# Side-chain swaps in an antibody Fv against a Pseudomonas PilZ domain protein

The starting design was an antibody Fv, comprising heavy-chain (HC) and light-chain (LC) variable domains, modelled against a PilZ domain-containing protein from Pseudomonas.

Starting design: VH: QVQLVQSGAEVKKPGASVKVSCKAFGYTSTHSAIHWVRQAPGQGLEWVGWINTKNGNTNYAQKFQGRVTMTRDTSISTAYMELSRLRSDDTAVYYCARDNTLTQSLEIWGQGTMVTVSS VL: DIQMTQSPSSVSASVGDRVTIACRASESVSFFLNWYQQRPGKAPQLLIYAADNLQSGVPSRFSGSGSGTDFTLTINSLQPEDFATYYCQQNRKLPFTFGGGTKLEIK

Target: MSEHRKSFRIKITHDSFGECLGETRNLSPTGVYVQHPRLASLPKGAVVYGQVQDLPTGAPRVRMEVVTVDAEGIGLRYL

A model of the two together, with the target as the first chain:
Amino acid sequence: MSEHRKSFRIKITHDSFGECLGETRNLSPTGVYVQHPRLASLPKGAVVYGQVQDLPTGAPRVRMEVVTVDAEGIGLRYL
Amino acid sequence: QVQLVQSGAEVKKPGASVKVSCKAFGYTSTHSAIHWVRQAPGQGLEWVGWINTKNGNTNYAQKFQGRVTMTRDTSISTAYMELSRLRSDDTAVYYCARDNTLTQSLEIWGQGTMVTVSS
Amino acid sequence: DIQMTQSPSSVSASVGDRVTIACRASESVSFFLNWYQQRPGKAPQLLIYAADNLQSGVPSRFSGSGSGTDFTLTINSLQPEDFATYYCQQNRKLPFTFGGGTKLEIK
Repeated sequence: MSEHRKSFRIKITHDSFGECLGETRNLSPTGVYVQHPRLASLPKGAVVYGQVQDLPTGAPRVRMEVVTVDAEGIGLRYL
Repeated sequence: QVQLVQSGAEVKKPGASVKVSCKAFGYTSTHSAIHWVRQAPGQGLEWVGWINTKNGNTNYAQKFQGRVTMTRDTSISTAYMELSRLRSDDTAVYYCARDNTLTQSLEIWGQGTMVTVSS
Repeated sequence: DIQMTQSPSSVSASVGDRVTIACRASESVSFFLNWYQQRPGKAPQLLIYAADNLQSGVPSRFSGSGSGTDFTLTINSLQPEDFATYYCQQNRKLPFTFGGGTKLEIK
């Protein structure tokens, strides 16, 4: 079940809302799409921090840049 | 301790507008959103929309688009919902609720404002 | 819009009973599911957020479970103050729709 999961809970940090839980999609070595309507208010170029939740070993807090925005969420590239 | 206090009950005729206020007291979050949720007599809860209190951004449920406007005045910690072109099926208690910024769950609710629309 | 369906619409139970309430979404809402309690004449109060997290100050006899489309609220050892109406709400996609409610009555 969990070993084939394509999505994770991710905590996104930005000054406009503080912290927001979203759902990852298309996690890759270069970026990730994060789904939640709150995030759709961010402009392209905004810098956020993301930290994947639900990992037993923990995950690093990663600095990322918004590269796409749609009605459901944001596409992020790692910085 | 955070508390939301809403304006008093309103009686309106069809075609009129109503503006309900929601004032926050106590701890103030700079990042919270205020949601508006209504409940017709004997019925369930219906989400109307939300406003980000920091930047004023809004989203409304489609059935209210064009008739509802949500605003806020940060200087007095007050959010507003205005509903225009009222009709009898808009009769309901209108709640404001403050979310948790992390989860967007509705943690703190106002006491509700009864809006009655009758000819 | 995502339709949220609660069952049963009402239930009669006695103090001390275990009660379960179901909520089903018309499409996956992942973990974005909240539960609220509303006593007669009062505003709703948050019980459970993100499917299975107990809100601060809520008694431990309340618990949530599920993910995706099927969710359950469980009340262990029902107390007199638990007789109320319970609503689920999804907050994955706008508009953040509620279920129709489940009225819990004393019998």

All structures and binding effects described here came from prediction, not laboratory measurement. Numbering is sequential along each chain, and residues without an HC or LC label belong to the target.

In the starting complex, HC Leu102 lay along the target strand spanning Glu19 to Leu21. HC Trp50, HC Asp99 and HC Gln104 surrounded the helical Arg38, while HC His31 reached the loop at Asp15 and Ser16. The light chain covered Arg9, Gly22, Glu23, His36, Pro37 and Glu72. Each mutant was made from, and compared with, the running best.

## 1. LC Phe31Asn and LC Arg92Pro

By the model's reckoning, the mutant combining LC Phe31Asn and LC Arg92Pro was a far weaker binder than the starting design. The phenylalanine had rested against Arg9, and the arginine had formed a salt bridge with Glu23. The mutant could not be placed reliably; losing either contact, or constraining CDR-L3 with proline, might have been responsible.

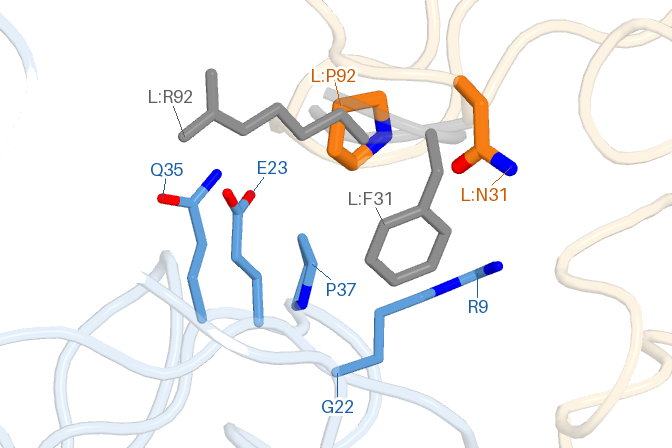
LC Phe31Asn and LC Arg92Pro, with old side chains in gray, new ones in orange, and target Arg9, Glu23 and Gln35 in blue. Dashes in these pictures mark polar contacts in a single prediction; only those that persist from model to model count as bonds in the text.

## 2. LC Phe32Asn

The predicted change in binding for LC Phe32Asn was a large decrease. This CDR-L1 ring had covered Gly22, Glu23 and His36, and no dependable pose emerged without it. Glycine leaves a strand's backbone exposed, a surface that probably suited a flat ring better than a small amide.

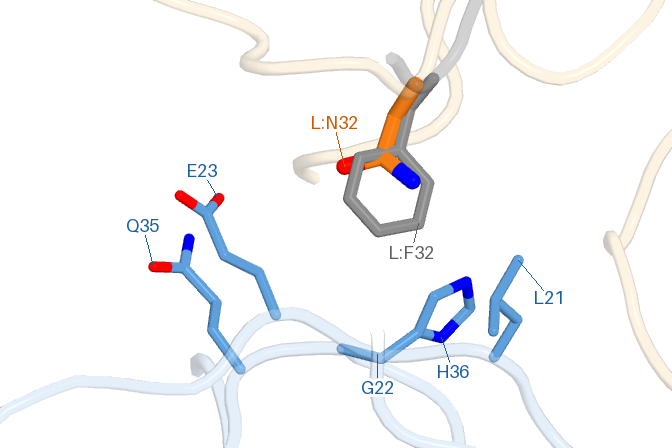
LC Phe32Asn beside target Gly22, Glu23 and His36.

## 3. HC Lys54Asn and HC Thr101Asn

With HC Lys54Asn and HC Thr101Asn, interaction with the target was predicted to be disfavoured. Both original residues had only grazed the target. HC Asn54 remained peripheral, while HC Asn101 gained hydrogen bonds to Arg38 and the Phe17 backbone. Removing a lysine near Asp15, or a new approach of LC Arg92 to the similarly charged Arg25, may have outweighed those gains.

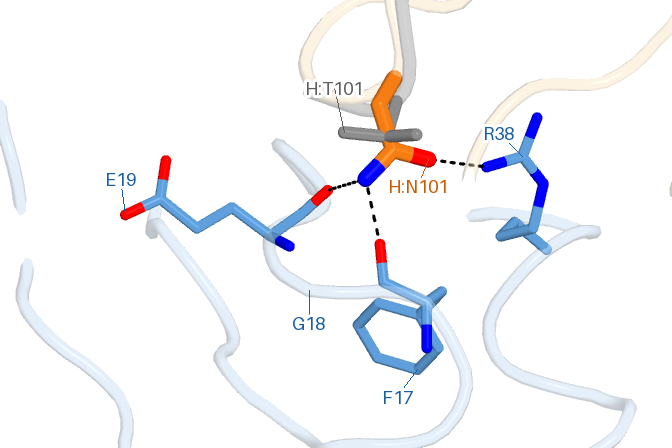
HC Thr101Asn near target Phe17, Glu19 and Arg38.

## 4. HC Leu102Ile

The model rated HC Leu102Ile a far weaker binder than the running best. This CDR-H3 leucine had nestled against Lys11, Glu19, Cys20 and Leu21, pairing its backbone with those of Glu19 and Leu21. Isoleucine branches closer to the main chain and may have disturbed that fit, although the mutant's placement was too uncertain to tell.

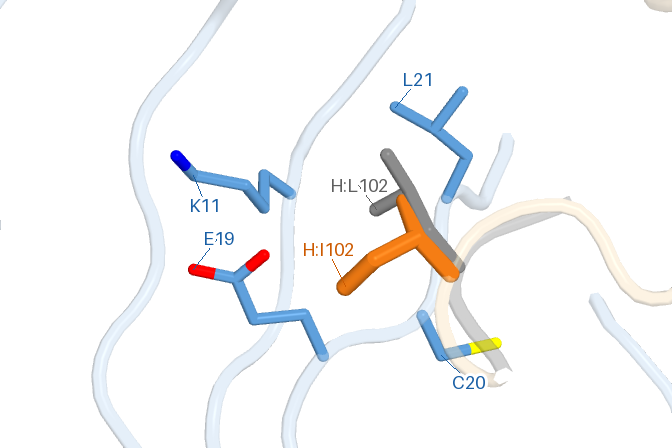
HC Leu102Ile overlaid on the earlier pose, with target Lys11 and Glu19 to Leu21.

## 5. LC Ser30Arg

For LC Ser30Arg, computed binding fell sharply. The serine had hydrogen-bonded to Glu23. Arginine might have been expected to complement that carboxylate, yet no convincing complex was obtained, suggesting that its length mattered more than its charge.

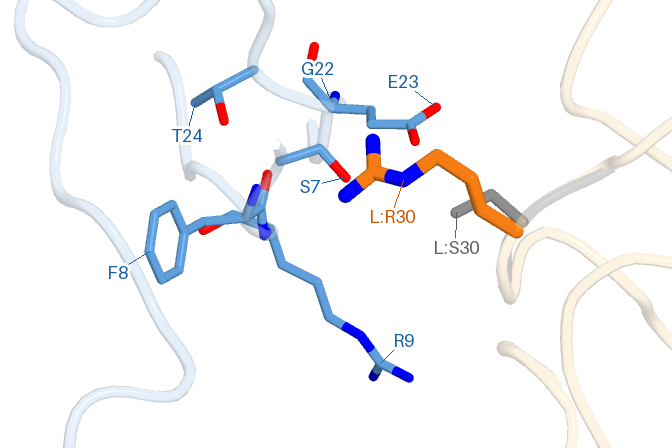
LC Ser30Arg overlaid on the earlier pose, near target Arg9, Glu23 and Thr24.

## 6. LC Leu94Phe

LC Leu94Phe was predicted to disfavour the interaction. Both side chains leaned on Pro37 from CDR-L3, so the larger ring found no new partner. LC Arg92 again came close to Arg25, and repulsion between them may have contributed.

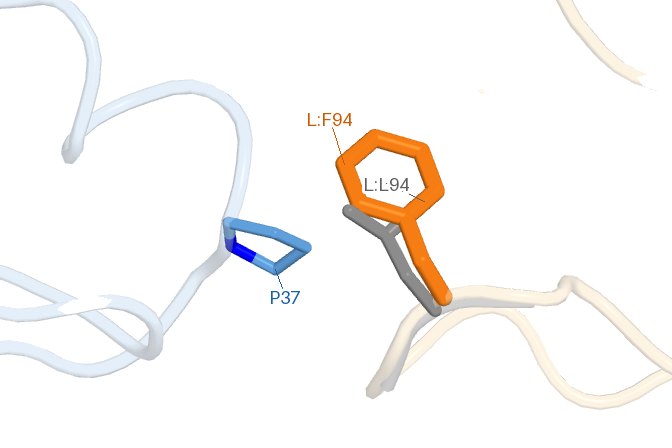
LC Leu94Phe against target Pro37.

## 7. LC Phe32Asp

As modelled, LC Phe32Asp bound far more weakly than the running best. Like asparagine, aspartate left the Fv without a reliable placement. Its charge could have repelled Glu23, but the simpler shared explanation was loss of the ring over Gly22 and His36.

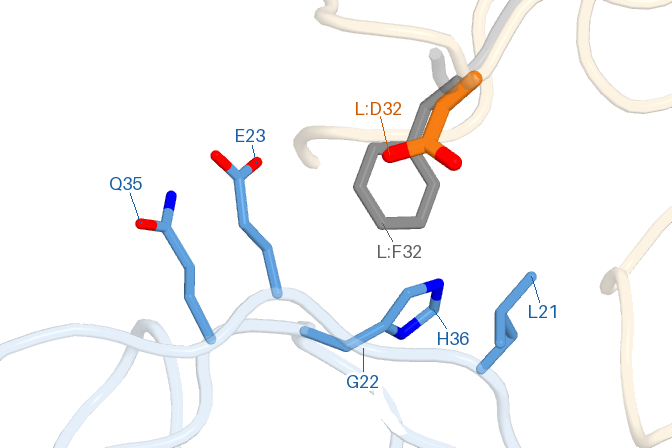
LC Phe32Asp with target Gly22, Glu23 and His36.

## 8. HC Asn52Tyr and HC Leu102Phe

Predicted binding was essentially unchanged by HC Asn52Tyr with HC Leu102Phe, and the starting design was retained. The tyrosine reached Arg38 from a previously unengaged CDR-H2 position. The phenylalanine kept leucine's neighbours and its backbone bond to Leu21, but lost that to Glu19. The swaps may have been individually neutral or may have offset each other.

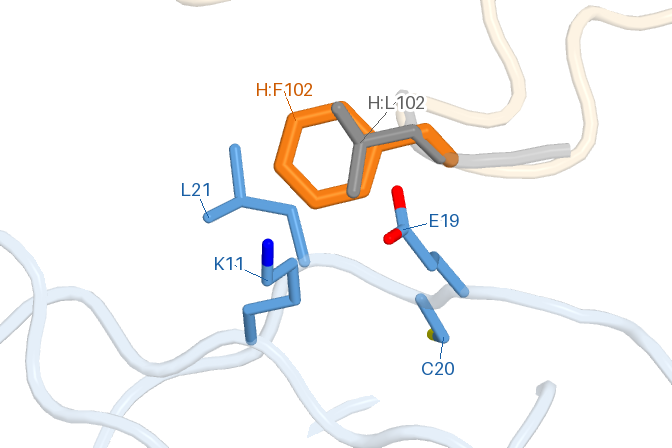
HC Leu102Phe among target Lys11, Glu19, Cys20 and Leu21.

## 9. HC Gln104Ala

With HC Gln104Ala, the modelled interaction was strongly favoured, and this mutant became the running best. The glutamine had lain against His36 and Arg38 and hydrogen-bonded to His36; alanine scarcely reached either. LC Asn91 also lost its bond to His36. However, HC Thr101 now settled against Arg38, bonded to it through its own backbone, and gained a bond to the Glu19 backbone. Removing bulk plausibly let CDR-H3 seat better.

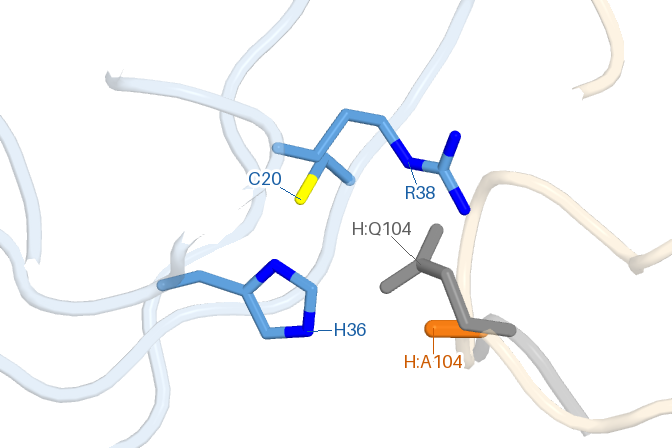
HC Gln104Ala beside target Cys20, His36 and Arg38.

## 10. HC Trp50Tyr

By the model's estimate, HC Trp50Tyr was a far weaker binder than the new running best. The CDR-H2 indole had spanned Pro37 and Arg38, offering the broad aromatic face that proline and arginine often prefer. Tyrosine gave no trustworthy pose, perhaps because its ring was too small.

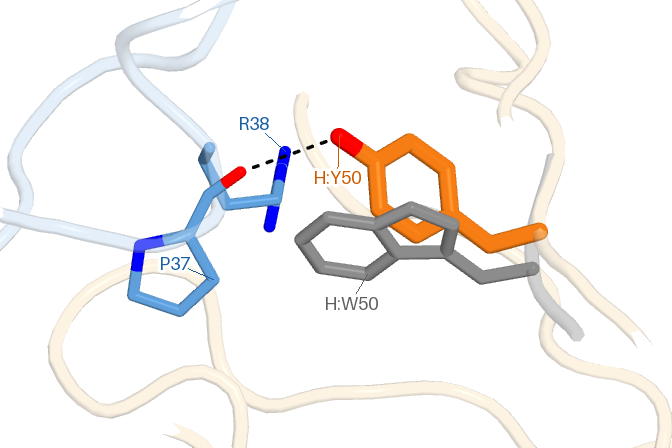
HC Trp50Tyr next to target Pro37 and Arg38.

## 11. HC Leu102Glu and LC Ser30Lys

The computed effect of HC Leu102Glu with LC Ser30Lys was a large loss of binding. Lysine formed a salt bridge with Glu23, but glutamate abandoned the strand for a backbone hydrogen bond to His36. The Fv shifted, gaining contacts at Ser16, Arg38 and Ser41 while HC Thr101 lost its bonds to Phe17, Glu19 and Arg38. A carboxylate near Glu19 was a plausible cause, though neither swap was tested alone.

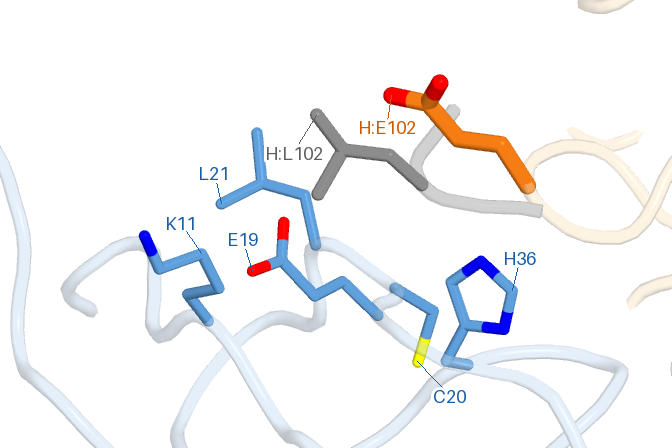
HC Leu102Glu with target Lys11, Glu19, Leu21 and His36.

## 12. LC Ala50Glu and LC Lys93Asn

Together, LC Ala50Glu and LC Lys93Asn were predicted to disfavour binding. Where alanine had only brushed Arg9, glutamate formed a salt bridge and also met Leu21. The asparagine exchanged lysine's packing and salt bridge at Glu72 for a hydrogen bond to Gln35. That loss may have dominated, but the effects could not be separated.

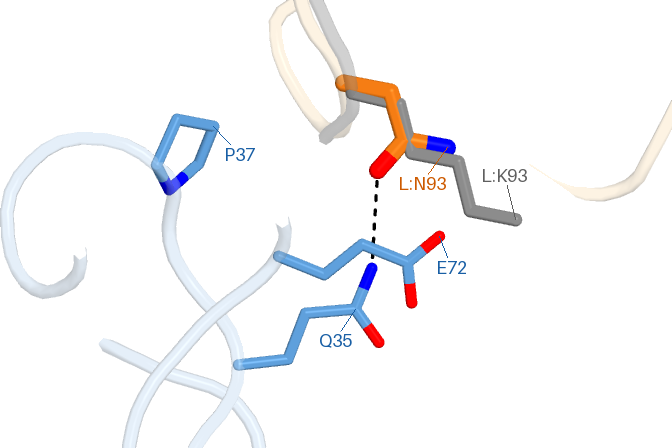
LC Lys93Asn near target Gln35, Pro37 and Glu72.

## 13. LC Phe32Leu

The model judged LC Phe32Leu a far weaker binder than the running best. Leucine gave up the contacts with Gly22, Glu23 and His36 and merely skimmed Leu21. Alongside the asparagine and aspartate mutants, this suggested that the site needed the ring's shape, with hydrophobicity alone insufficient.

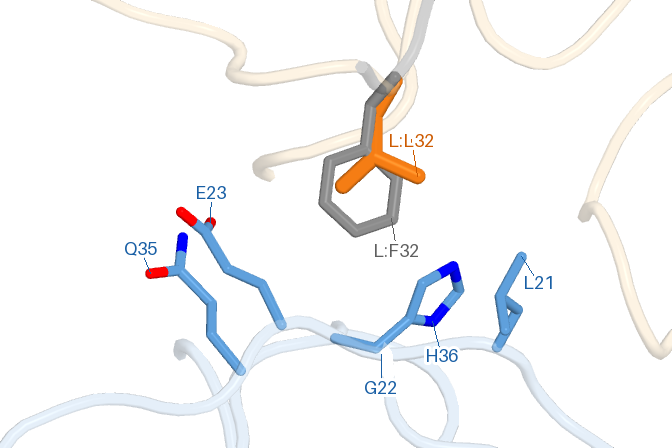
LC Phe32Leu beside target Leu21, Gly22, Glu23 and His36.

## 14. HC Thr101Ser and LC Arg92Leu

Predicted binding increased with HC Thr101Ser and LC Arg92Leu, and both were carried forward. Serine preserved threonine's hydrogen bonds, though not its packing against Arg38. Leucine rested on Gln35, replacing arginine's hydrogen bond there and sacrificing the Glu23 salt bridge. LC Phe32 gained contact with Leu21, and LC Asn91 recovered its backbone bond to His36. The light chain may have fitted more closely, but neither swap could be credited individually.

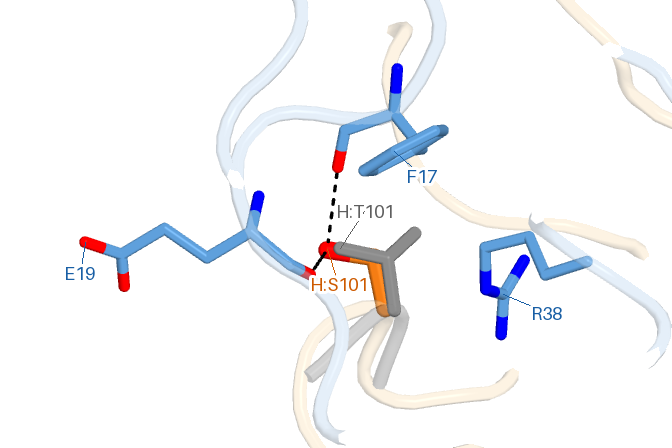
HC Thr101Ser with target Phe17, Glu19 and Arg38.

## 15. LC Ala50Gln

Under LC Ala50Gln, the computed interaction was favoured, and the swap joined the running best. Alanine had made no consistent contact, whereas glutamine extended from CDR-L2 to hydrogen-bond with Arg9 and lie against Leu21. Its flexible stem and polar tip apparently suited this mixed surface.

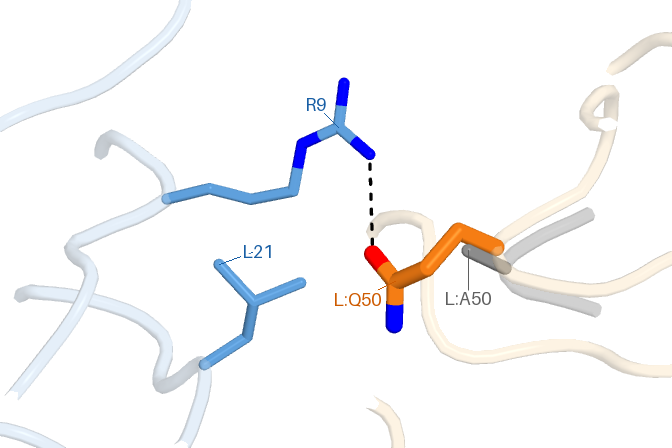
LC Ala50Gln near target Arg9 and Leu21.

## 16. HC Trp50Tyr in the updated background

Applied to the updated running best, HC Trp50Tyr was again reckoned by the model to bind far more weakly. Here tyrosine made only glancing contact with Pro37 and Arg38, supporting the inference that the larger indole was needed to cover them.

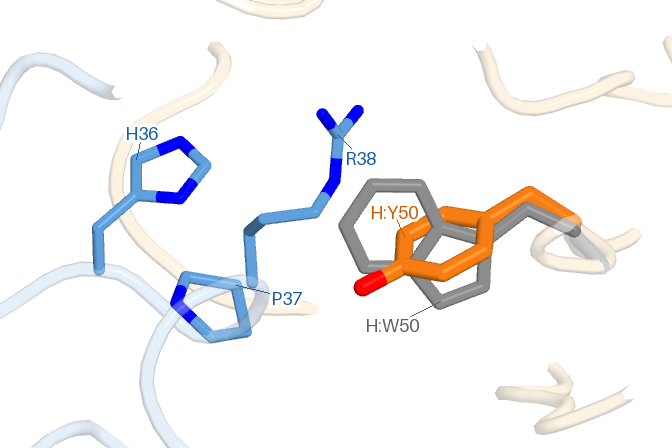
HC Trp50Tyr with target His36, Pro37 and Arg38.

## 17. LC Gln50Tyr

The predicted change for LC Gln50Tyr was a steep decrease in binding. Tyrosine still lay against Arg9 and Leu21, but the hydrogen bond to Arg9 was gone. A rigid ring probably could not position an acceptor as glutamine had, although this alone hardly explained so large a loss.

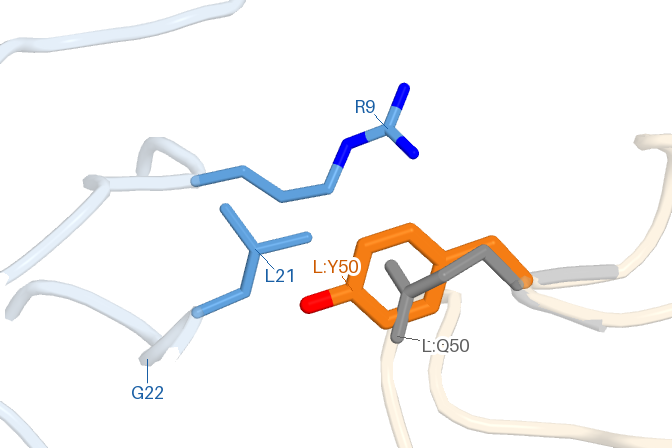
LC Gln50Tyr beside target Arg9, Leu21 and Gly22.

## 18. LC Gln50Ala and LC Leu92Asn

With LC Gln50Ala and LC Leu92Asn, the modelled interaction was strongly disfavoured. Reverting to alanine removed the Arg9 bond and Leu21 contact, undoing an earlier gain. Asparagine replaced leucine's packing against Gln35 with a hydrogen bond, and LC Ser30 no longer sat snugly against Glu23, which may have added to the cost.

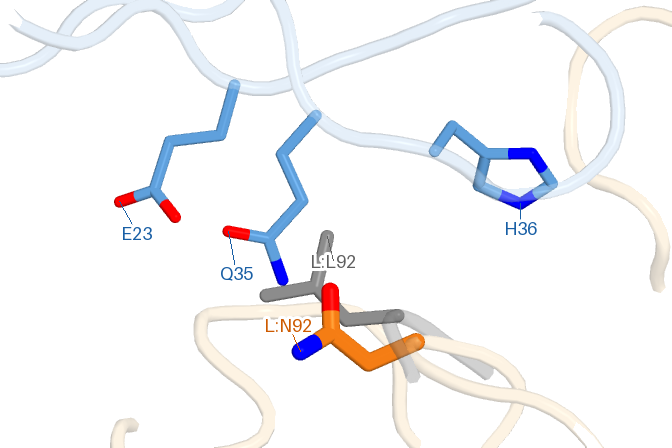
LC Leu92Asn near target Glu23, Gln35 and His36.

## The resulting design and the target's preferences

The best design overall was mutant 15, carrying HC Thr101Ser, HC Gln104Ala, LC Ala50Gln and LC Arg92Leu. It was predicted to bind far better than the start, with a confidently modelled interface.

Final design: VH: QVQLVQSGAEVKKPGASVKVSCKAFGYTSTHSAIHWVRQAPGQGLEWVGWINTKNGNTNYAQKFQGRVTMTRDTSISTAYMELSRLRSDDTAVYYCARDNSLTASLEIWGQGTMVTVSS VL: DIQMTQSPSSVSASVGDRVTIACRASESVSFFLNWYQQRPGKAPQLLIYQADNLQSGVPSRFSGSGSGTDFTLTINSLQPEDFATYYCQQNLKLPFTFGGGTKLEIK

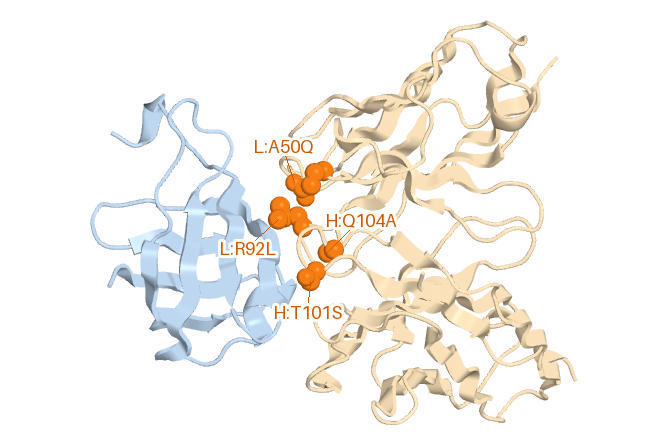
The final complex, with the target in pale blue, the binder in pale orange and side chains differing from the start as orange spheres.

On the heavy chain, the predictions favoured leucine at HC 102 along the Glu19 to Leu21 strand, a small hydroxyl residue at HC 101 to bond with the target backbone, and alanine at HC 104. Tryptophan at HC 50 was preferred over Pro37 and Arg38, alongside the salt bridge from HC Asp99, which was never varied.

On the light chain, they favoured phenylalanine at LC 32 over Gly22 and His36, serine at LC 30 beside Glu23, and a flexible amide at LC 50 for Arg9 and Leu21. Support for LC Phe31 at Arg9, LC Leu92 at Gln35 and LC Lys93 at Glu72 came only from paired swaps.

The predictions argued against non-aromatic residues at LC 32, a smaller ring at HC 50, isoleucine and probably negative charge at HC 102, and bulkier side chains at LC 30, LC 50 and LC 94. Overall, they rewarded close fit more consistently than additional hydrogen bonds or salt bridges.